# Mapping a Minibinder's Contacts on a HemN C-Terminal Domain-Containing Protein

The target is a HemN C-terminal domain-containing protein from an Acidobacteriota bacterium, and the binder is a 70-residue minibinder.

Target sequence: MERGFMLEDTVRDSLLLTLAEYYENNPREFCRIPKGDLASALFRETVAELRNEGYVEEEVRGVIRFTERGYRAYRAGTPLCYFSEKLA

Starting binder sequence: DAEEVRRIRAYLEYLRENKLPSLRERTRRHISVALDLAILIQRDPDGPDARALRRYLRMHYRRIRELIAQ

Predicted starting complex, target first:
Amino acid sequence: MERGFMLEDTVRDSLLLTLAEYYENNPREFCRIPKGDLASALFRETVAELRNEGYVEEEVRGVIRFTERGYRAYRAGTPLCYFSEKLA
Amino acid sequence: DAEEVRRIRAYLEYLRENKLPSLRERTRRHISVALDLAILIQRDPDGPDARALRRYLRMHYRRIRELIAQ
């Protein structure tokens, strides 16, 4: 149990789950990140990394959605590390 | 506030311990992320990211409740 819930990883996972919810409801719908969240450098950097990796596209600052490539990668990706003794 | 985070965390731990095998994988992923968020908030409740973390915790908690009700 050394990195199971690093702040950066948790923020990324939270955003990915949120984007997946939007994409599954409507692949064309954009998710708007609240202005308060954008004040956090952590949230801004996480969005930028996802965009640079090609997972998301950004219509304007803070208005993002999964790309098809991003959603497919998310669905095919390694499961989140659950906090249990099996990781010790 | 701190009481809200404690209540949410306790509920999510109950689900993980008692209902997890019957829950869909999507619901389980939301539970895992929400528990991590709750732990991070409790470690630094006045940190620069705490407001955003609380917002996302409540969003995931609401979604978990919705998914279980389906």
């Amino acid at each position: 149990m050394e990195r199971g819930f690093m702040l950066e990883d948790t923020v990324r996972d939270s955003l990915l789950l949120t984007l997946a919810e939007y994409y599954e409801n409507n692949p064309r719908e954009f998710c708007r990140i609240p202005k308060g969240d954008l004040a956090s450098a952590l949230f801004r950097e996480t969005v930028a990394e996802l965009r640079n990796e090609g997972y998301v596209e950004e219509e304007v600052r803070g208005v993002i959605r999964f790309t098809e490539r991003g959603y497919r990668a998310y669905r095919a990706g390694t499961p989140l590390c659950y906090f249990s003794e099996k990781l010790a | 506030d701190a009481e809200e985070v404690r209540r949410i965390r306790a509920y999510l731990e109950y689900l993980r311990e008692n209902k997890l095998p019957s829950l869909r994988e999507r619901t389980r992923r939301h539970i895992s992320v929400a528990l991590d968020l709750a732990i991070l908030i409790q470690r630094d409740p006045d940190g620069p990211d705490a407001r955003a973390l609380r917002r996302y915790l409540r969003m995931h908690y609401r979604r978990i409740r919705e998914l279980i009700a389906q």

Every structure and binding effect described here was computed, by generating models of the complex and scoring their interfaces; nothing was measured.

## Helix 2 beside F5, L17 and E21

The first mutant changed I to L at position 39, on the binder's helix 2. In the starting model, I39 packed against the target's F5. In terms of binding, I39L was predicted to be neither a gain nor a loss relative to the parent sequence, which therefore stood. L39 had no steady contact with the target, so the touch on F5 probably counted for little. The two side chains are also equally greasy and the same size.

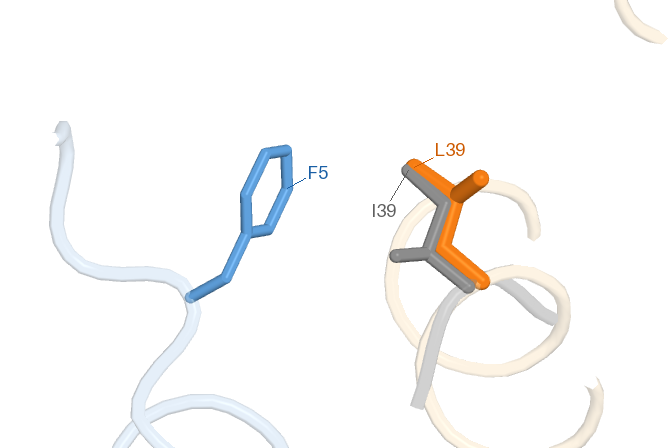
Close-up of I39L, with the old side chain in gray, the new one in orange and the target's F5 in blue. Here and below, any dashes link polar atoms that lie close in one sampled model; the text counts only contacts that most of the models share.

Next came H to Y at position 30, also on helix 2. H30 packed against the target's L17 and E21 and hydrogen-bonded to E21. As a variant of the parent sequence, H30Y was predicted to be a weaker binder, and it was set aside. Y30 kept the hydrogen bond and the contact with L17 but no longer packed against E21. Nearby, the binder's R26 lost its salt bridge with E21, while L40 gained contact with F5. One likely factor is charge: histidine can carry a positive charge beside an acidic residue, and tyrosine cannot.

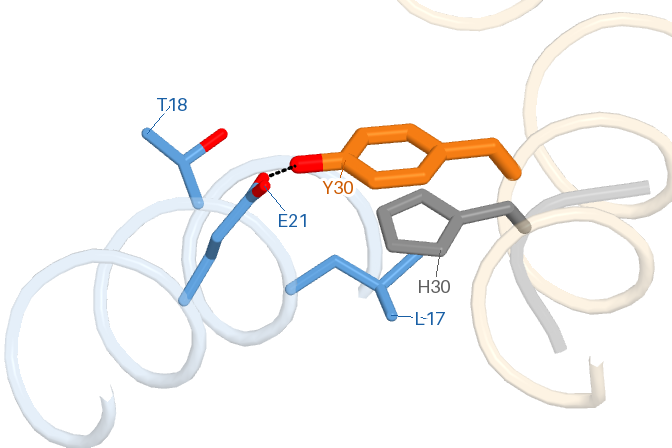
Close-up of H30Y near the target's L17, T18 and E21.

## Helix 2 along F5 to D13

Two replacements were then made together: R to L at position 26 and D to R at position 36. R26 formed salt bridges with the target's E21 and E24, while D36 packed against F5 and T10. The verdict on R26L with D36R, binder against the target: a predicted improvement on the parent sequence. Both changes were carried forward. L26 packed against E21, and R36 hydrogen-bonded to T10 and formed a salt bridge with D13. Swapping a negative charge for a positive one beside acidic D13 is a plausible source of the gain, but the pair was never separated.

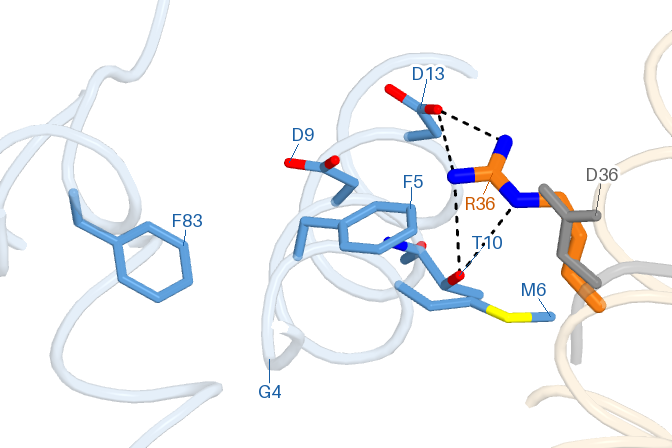
Close-up of D36R near the target's G4, F5, M6, D9, T10, D13 and F83.

Position 39 was revisited with I to V. In the new parent model, I39 no longer had a steady contact with the target. The thing to know about I39V is that it was predicted to leave the interaction with the target alone, so isoleucine stayed. V39 had no steady contact either, which fits a position where the exact greasy side chain matters little.

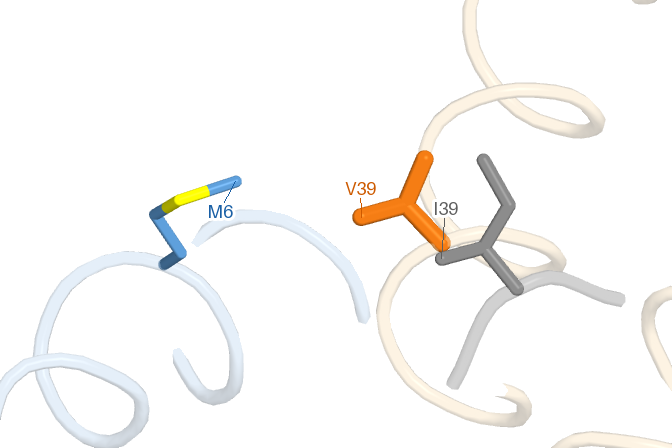
Close-up of I39V near the target's M6.

The next mutant changed L to H at position 40, one helical turn beyond R36. L40 packed against the target's L7 and T10. In terms of binding, L40H was predicted to be an improvement over the parent sequence, and H40 was carried forward. Its side chain hydrogen-bonded to the backbone of F5 and to T10, and it packed against M6, L7 and T10. R36 also gained packing against D13. Histidine can hydrogen-bond where leucine cannot, which probably helped.

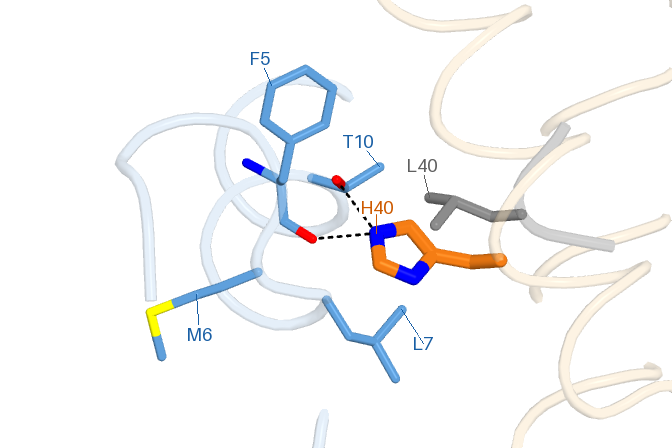
Close-up of L40H near the target's F5, M6, L7 and T10.

## Helix 3 beside D37, S40 and F43

Three replacements came next: R to K at position 28, R to E at position 55 and Y to F at position 56. R28, on helix 2, had no steady contact. On helix 3, R55 packed against the target's D37 and formed a salt bridge with it, while Y56 packed against L15, D37 and F43. As a variant of the parent sequence, this triple mutant was predicted to be a far weaker binder, and none of it was kept. The model gave no reliable placement for the binder, so there were no new contacts to read. R55E would set a negative charge near D37, a likely problem, though the three changes cannot be told apart.

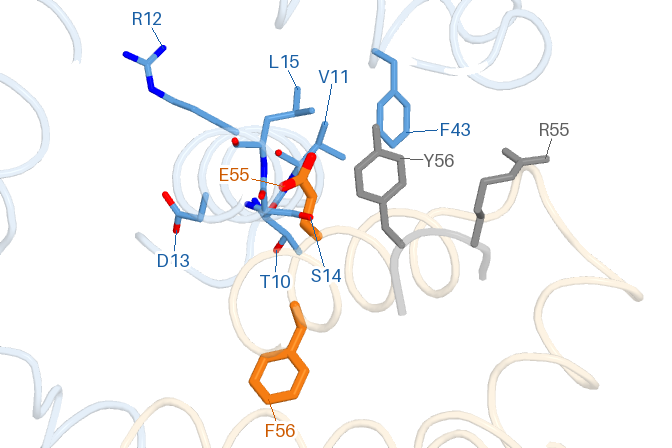
Close-up of Y56F and R55E, with the mutant laid onto the earlier design's pose, near the target's T10, V11, R12, D13, S14, L15 and F43.

At position 49, on helix 3, D was changed to N. D49 hydrogen-bonded to the target's S40 and packed against L42. The verdict on D49N, binder against the target: no predicted change from the parent sequence, which kept its aspartate. N49 held both contacts. Asparagine is nearly the same size and still polar, so the negative charge itself seems dispensable here.

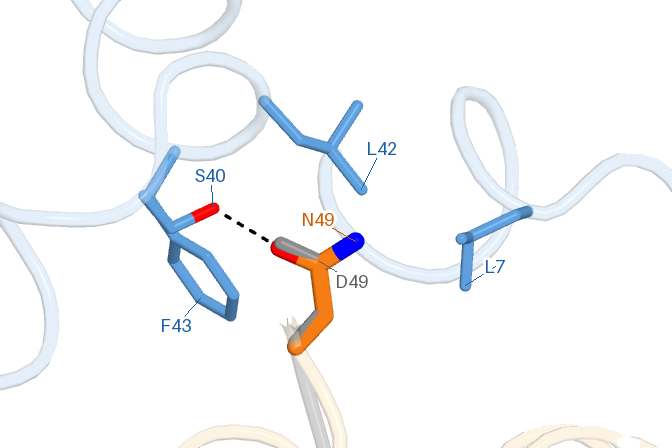
Close-up of D49N near the target's L7, S40, L42 and F43.

The next mutant changed A to L at position 52, where the small alanine packed against the target's D37 and F43. The thing to know about A52L is that it was predicted to leave the interaction with the target about as strong as before, and alanine remained. L52 still packed against D37 but not F43. The binder's L53 also lost F43, Y56 lost L15, and R29 came close to the target's R75, which carries the same charge. The contacts do not explain why these losses had no visible cost.

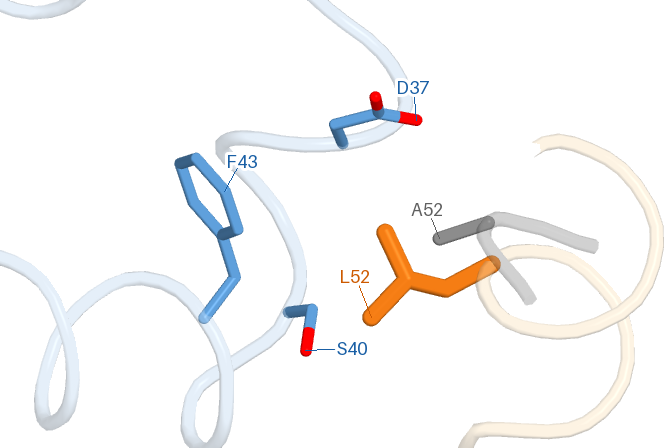
Close-up of A52L near the target's D37, S40 and F43.

## Both helices, from F5 to Y74

Three helix 2 positions changed at once: H to N at position 30, R to Y at position 36 and H to A at position 40. H30 packed against L17 and hydrogen-bonded to E21. R36 hydrogen-bonded to T10 and to the backbone of G4 and D9, with a salt bridge to D13. H40 hydrogen-bonded to T10 and the backbone of F5. In terms of binding, this triple mutant was predicted to be a large step backward from the parent sequence, and it was dropped. The binder could not be placed reliably. Losing R36's positive charge opposite D13 may have hurt, but the blame is shared among three edits.

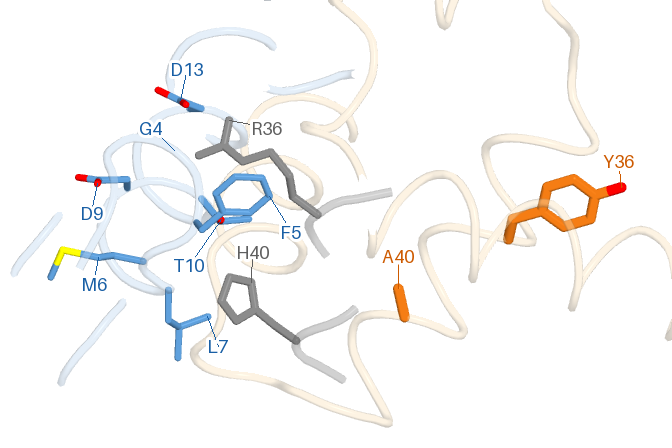
Close-up of R36Y and H40A, with the mutant laid onto the earlier design's pose, near the target's G4, F5, M6, L7, D9, T10 and D13.

Position 49 was tried again, this time D to E. D49 still hydrogen-bonded to S40 and packed against L42. As a variant of the parent sequence, D49E was predicted to be an equally effective binder, so the parent stood. E49 kept both contacts, although L53 lost F43 and R55 lost its packing against D37. Glutamate has the same charge and is only slightly longer, which probably explains why it was tolerated.

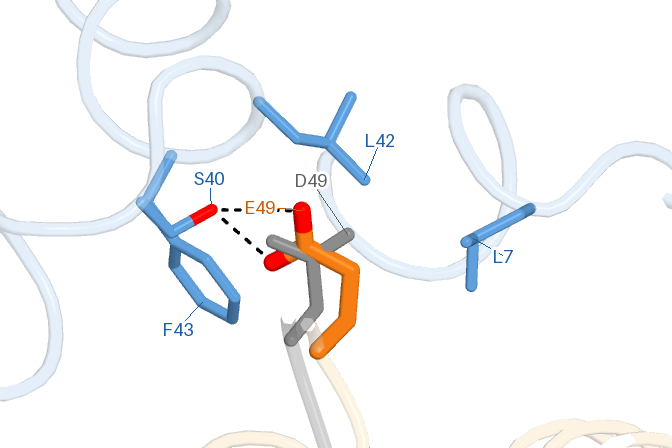
Close-up of D49E near the target's L7, S40, L42 and F43.

At position 29, on helix 2, R was changed to K. R29 packed against the target's L17 and hydrogen-bonded to Y74. The verdict on R29K, binder against the target: no predicted change from the parent sequence, and arginine stayed. K29 kept L17 but lost the bond to Y74, and R36 lost its bond to the backbone of D9. Lysine is also long and positively charged, which may be enough here.

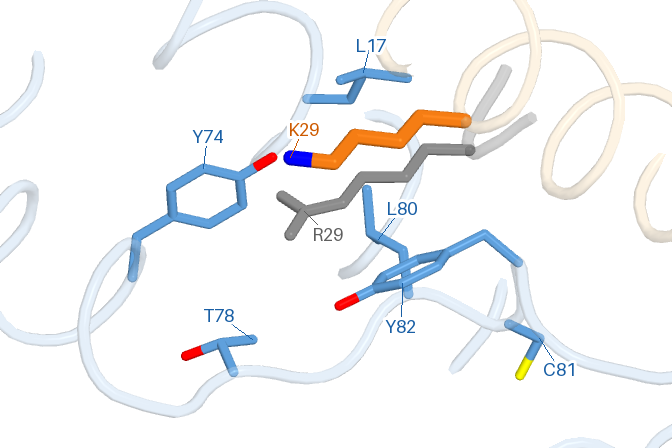
Close-up of R29K near the target's L17, Y74, T78, L80, C81 and Y82.

Another triple mutant combined R to W at position 29, D to Y at position 49 and M to L at position 59. R29 touched L17 and Y74, D49 touched S40 and L42, and M59 packed against T18. The thing to know about this combination is that it was predicted to weaken the interaction with the target severely, and it was not kept. W29 kept only L17. Y49 packed against L7, S40 and L42 without the hydrogen bond to S40, and L59 had no steady contact. Elsewhere, L20 gained E24, while V33 lost D13, R36 lost the backbone of D9 and L53 lost F43. Two bulky aromatic side chains may have fitted poorly, but no single edit can be blamed.

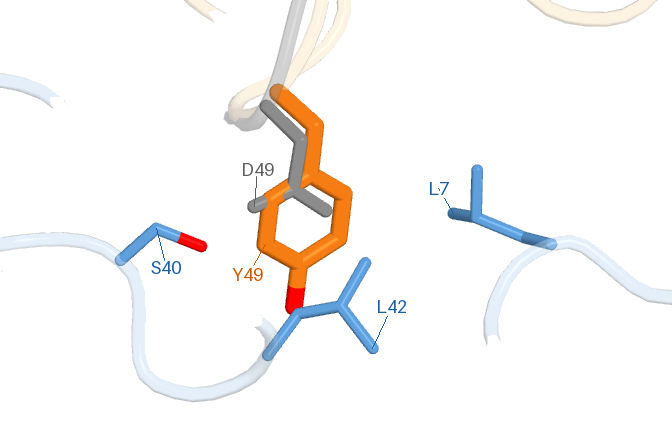
Close-up of D49Y near the target's L7, S40 and L42.

The following mutant joined R to Q at position 29, H to I at position 40 and R to L at position 43. R29 and H40 held the contacts already described, and R43 only grazed F5. In terms of binding, the trio was predicted to be a large step backward from the parent sequence, which was retained. The binder settled in a different pose, and none of the three new side chains had a steady contact. Isoleucine cannot make the hydrogen bonds H40 made, a plausible contributor among three.

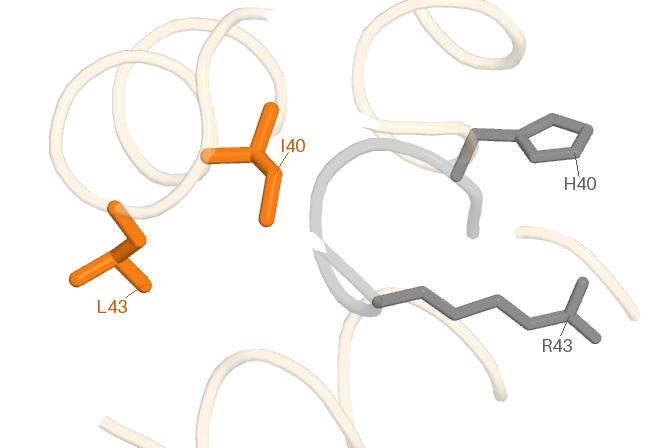
Close-up of H40I and R43L, with the old binder laid onto the new pose and no target residue close enough to be drawn.

## H60, A52 and H40

H was changed to S at position 60, on helix 3, where H60 hydrogen-bonded to the target's S14. As a variant of the parent sequence, H60S was predicted to be a far weaker binder, and histidine was kept. No reliable placement emerged for the mutant. Serine can also hydrogen-bond, but it is much smaller and may not reach S14. Because this was a single edit, the predicted loss belongs to position 60 alone.

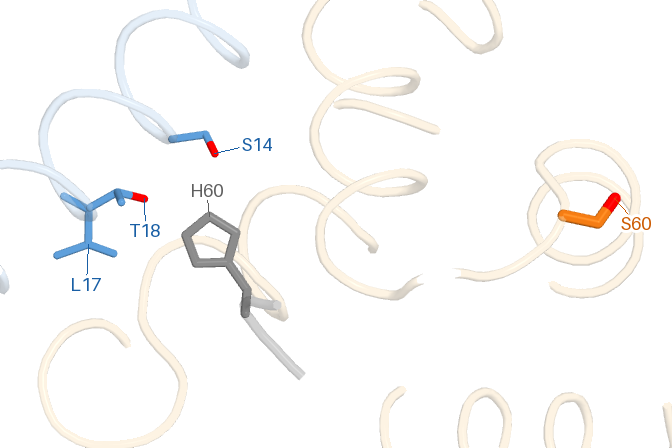
Close-up of H60S, with the mutant laid onto the earlier design's pose, near the target's S14, L17 and T18.

Position 52 was tested again with A to K. A52 packed against D37 and F43. The verdict on A52K, binder against the target: a predicted regression from the parent sequence, so alanine stayed. K52 packed against D37, but no salt bridge appeared, and F43 was lost. D49 lost both S40 and L42, and L53 lost F43. R29 gained contact with Y74 and hydrogen bonds to the backbone of Y74 and R75. A long, charged side chain probably suits the space beside F43 poorly.

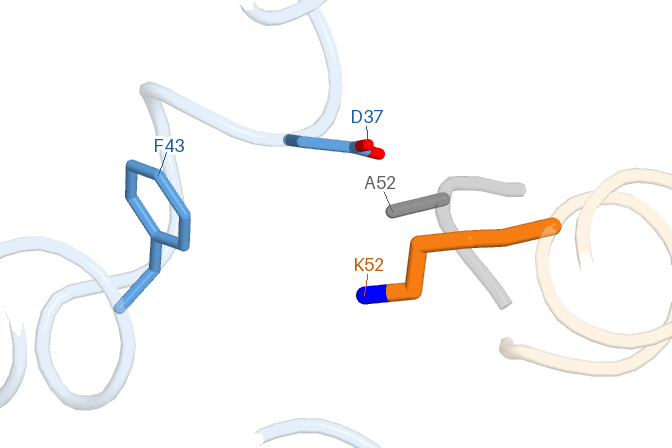
Close-up of A52K near the target's D37 and F43.

The next mutant changed H to Q at position 40, where H40 hydrogen-bonded to T10 and the backbone of F5. The thing to know about H40Q is that it was predicted to leave the interaction with the target alone, and histidine remained. Q40 kept the bond to the backbone of F5 and packed against L7 and T10, but lost M6 and its bond to T10. R36 lost its bond to T10 too. Glutamine is also polar, so keeping the bond at F5 may have been enough.

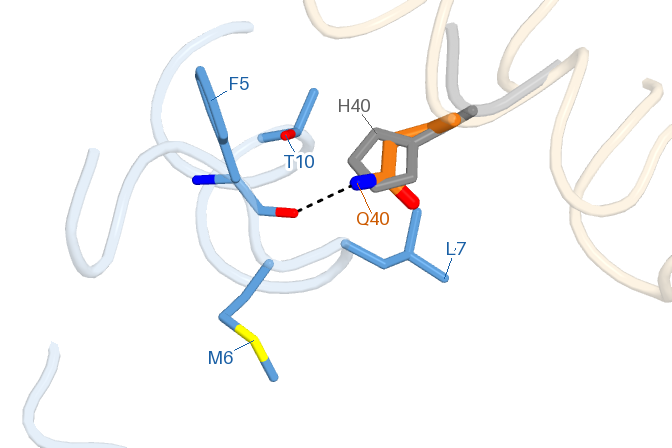
Close-up of H40Q near the target's F5, M6, L7 and T10.

## Helix 3 at D37, then helix 2 at E21 and L17

Three helix 3 replacements were combined: R to N at position 55, Y to R at position 56 and I to A at position 64. R55 formed a salt bridge with D37, Y56 packed against L15, D37 and F43, and I64 had no steady contact. In terms of binding, this triple mutant was predicted to be an improvement over the parent sequence, and all three changes were carried forward. N55 only skimmed G36 and D37. R56 took over the salt bridge with D37, packed against D37 and F43, and hydrogen-bonded to S14, its backbone and T18. A64 touched nothing steadily. H60 gained L17, R36 lost the backbone of D9, and R29 came close to like-charged R75. The new charge pair at position 56 is a likely contributor, but it was not tested alone.

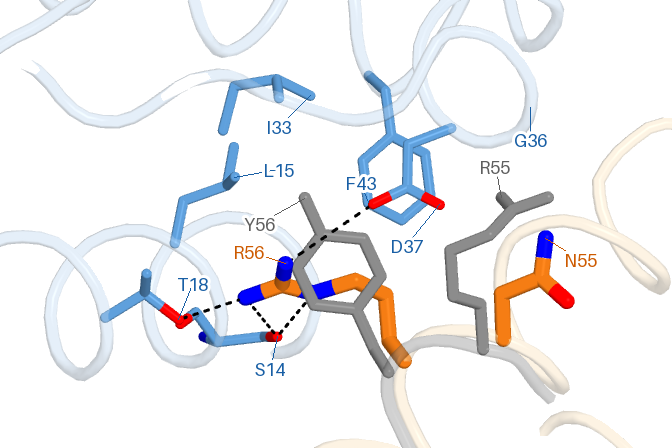
Close-up of Y56R and R55N near the target's S14, L15, T18, I33, G36, D37 and F43.

On this new parent, L to E at position 35 was paired with A to L at position 52. L35, on helix 2, had no steady contact, and A52 packed against D37 and F43. As a variant of the parent sequence, the pair was predicted to be an equally effective binder, so neither change was kept. The pose shifted. E35 touched nothing steadily, while L52 packed against V11, D37, S40 and F43. The backbone of the binder's K19 hydrogen-bonded to R75, L20 gained E24, and D49 gained L7 but lost its bond to S40. L53 lost F43, and R29 moved away from R75. The larger greasy contact at position 52 may have offset the losses.

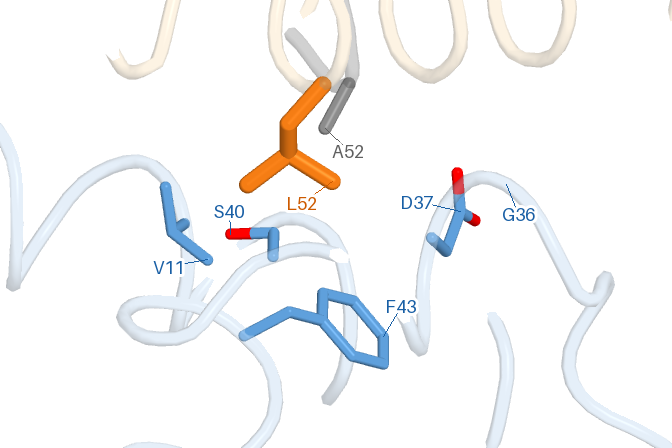
Close-up of A52L near the target's V11, G36, D37, S40 and F43.

Two helix 2 positions then changed together: L to R at position 26 and R to N at position 29. L26 packed against E21. R29 packed against L17, hydrogen-bonded to Y74 and sat near R75. The verdict on L26R with R29N, binder against the target: a large predicted regression from the parent sequence, which was kept. The pose shifted, R26 had no steady contact, N29 packed against T10, and H40 lost M6. Asparagine is shorter than arginine and uncharged, which may have cost the hold on L17 and Y74, though L26R could share the blame.

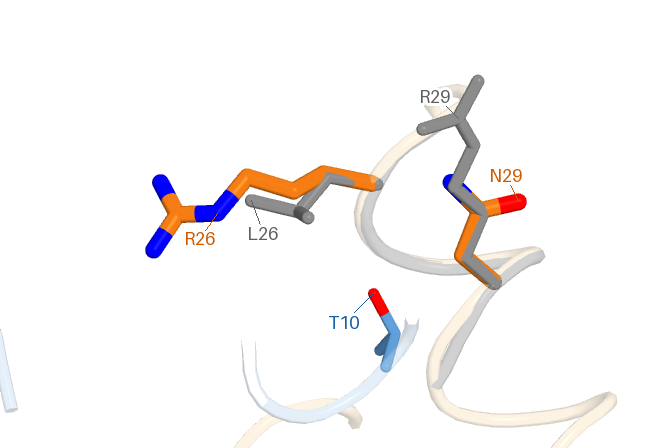
Close-up of R29N and L26R, with the old binder laid onto the new pose, near the target's T10.

## The best design

The best design overall was the mutant that brought in R55N, Y56R and I64A, on top of R26L, D36R and L40H. It was predicted to bind far better than the starting design.

Final binder sequence: DAEEVRRIRAYLEYLRENKLPSLRELTRRHISVALRLAIHIQRDPDGPDARALRNRLRMHYRRARELIAQ

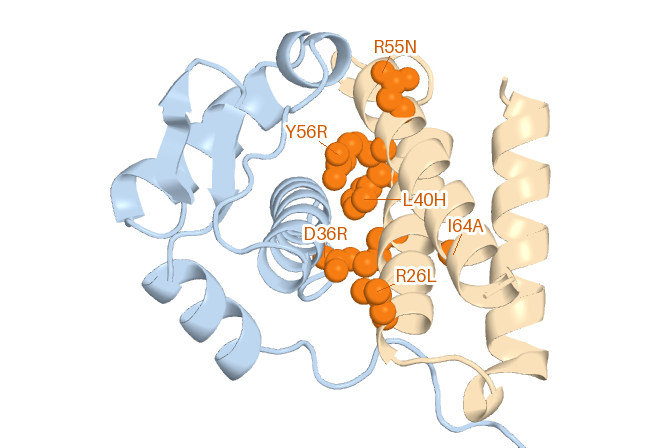
The whole final complex, with the target in pale blue, the binder in pale orange and the side chains that differ from the start as orange spheres.

## What this target wants from a binder

The predictions favor a helix 2 that brings polar and positively charged groups to the target's F5 to D13 stretch. Position 36 suits arginine, which can pair with D13, although that change arrived alongside R26L. Position 40 suits a side chain that can hydrogen-bond: histidine improved on leucine by itself, and glutamine matched histidine. Alanine and isoleucine there appeared only in failed combinations.

At position 30, histidine is favored over tyrosine. At position 29, a long, positively charged side chain looks safest: lysine matched arginine, while tryptophan, glutamine and asparagine all came in poor combinations. Leucine at position 26 was part of one gain, and its reversal part of one loss, but neither test isolated it.

On helix 3, the clearest advice is to keep histidine at position 60, facing S14. Position 56 appears to suit arginine, which can reach D37, S14 and T18, though its partners may have helped. Position 49 accepts aspartate, asparagine or glutamate. Position 52 accepts alanine or leucine but not lysine. Glutamate at position 55, near D37, is best avoided, with the caution that it was tested only in company.

Position 39 can be isoleucine, leucine or valine. V33, L37, L53 and R63 also touch the target in the final model, but they were never varied, so their importance remains open.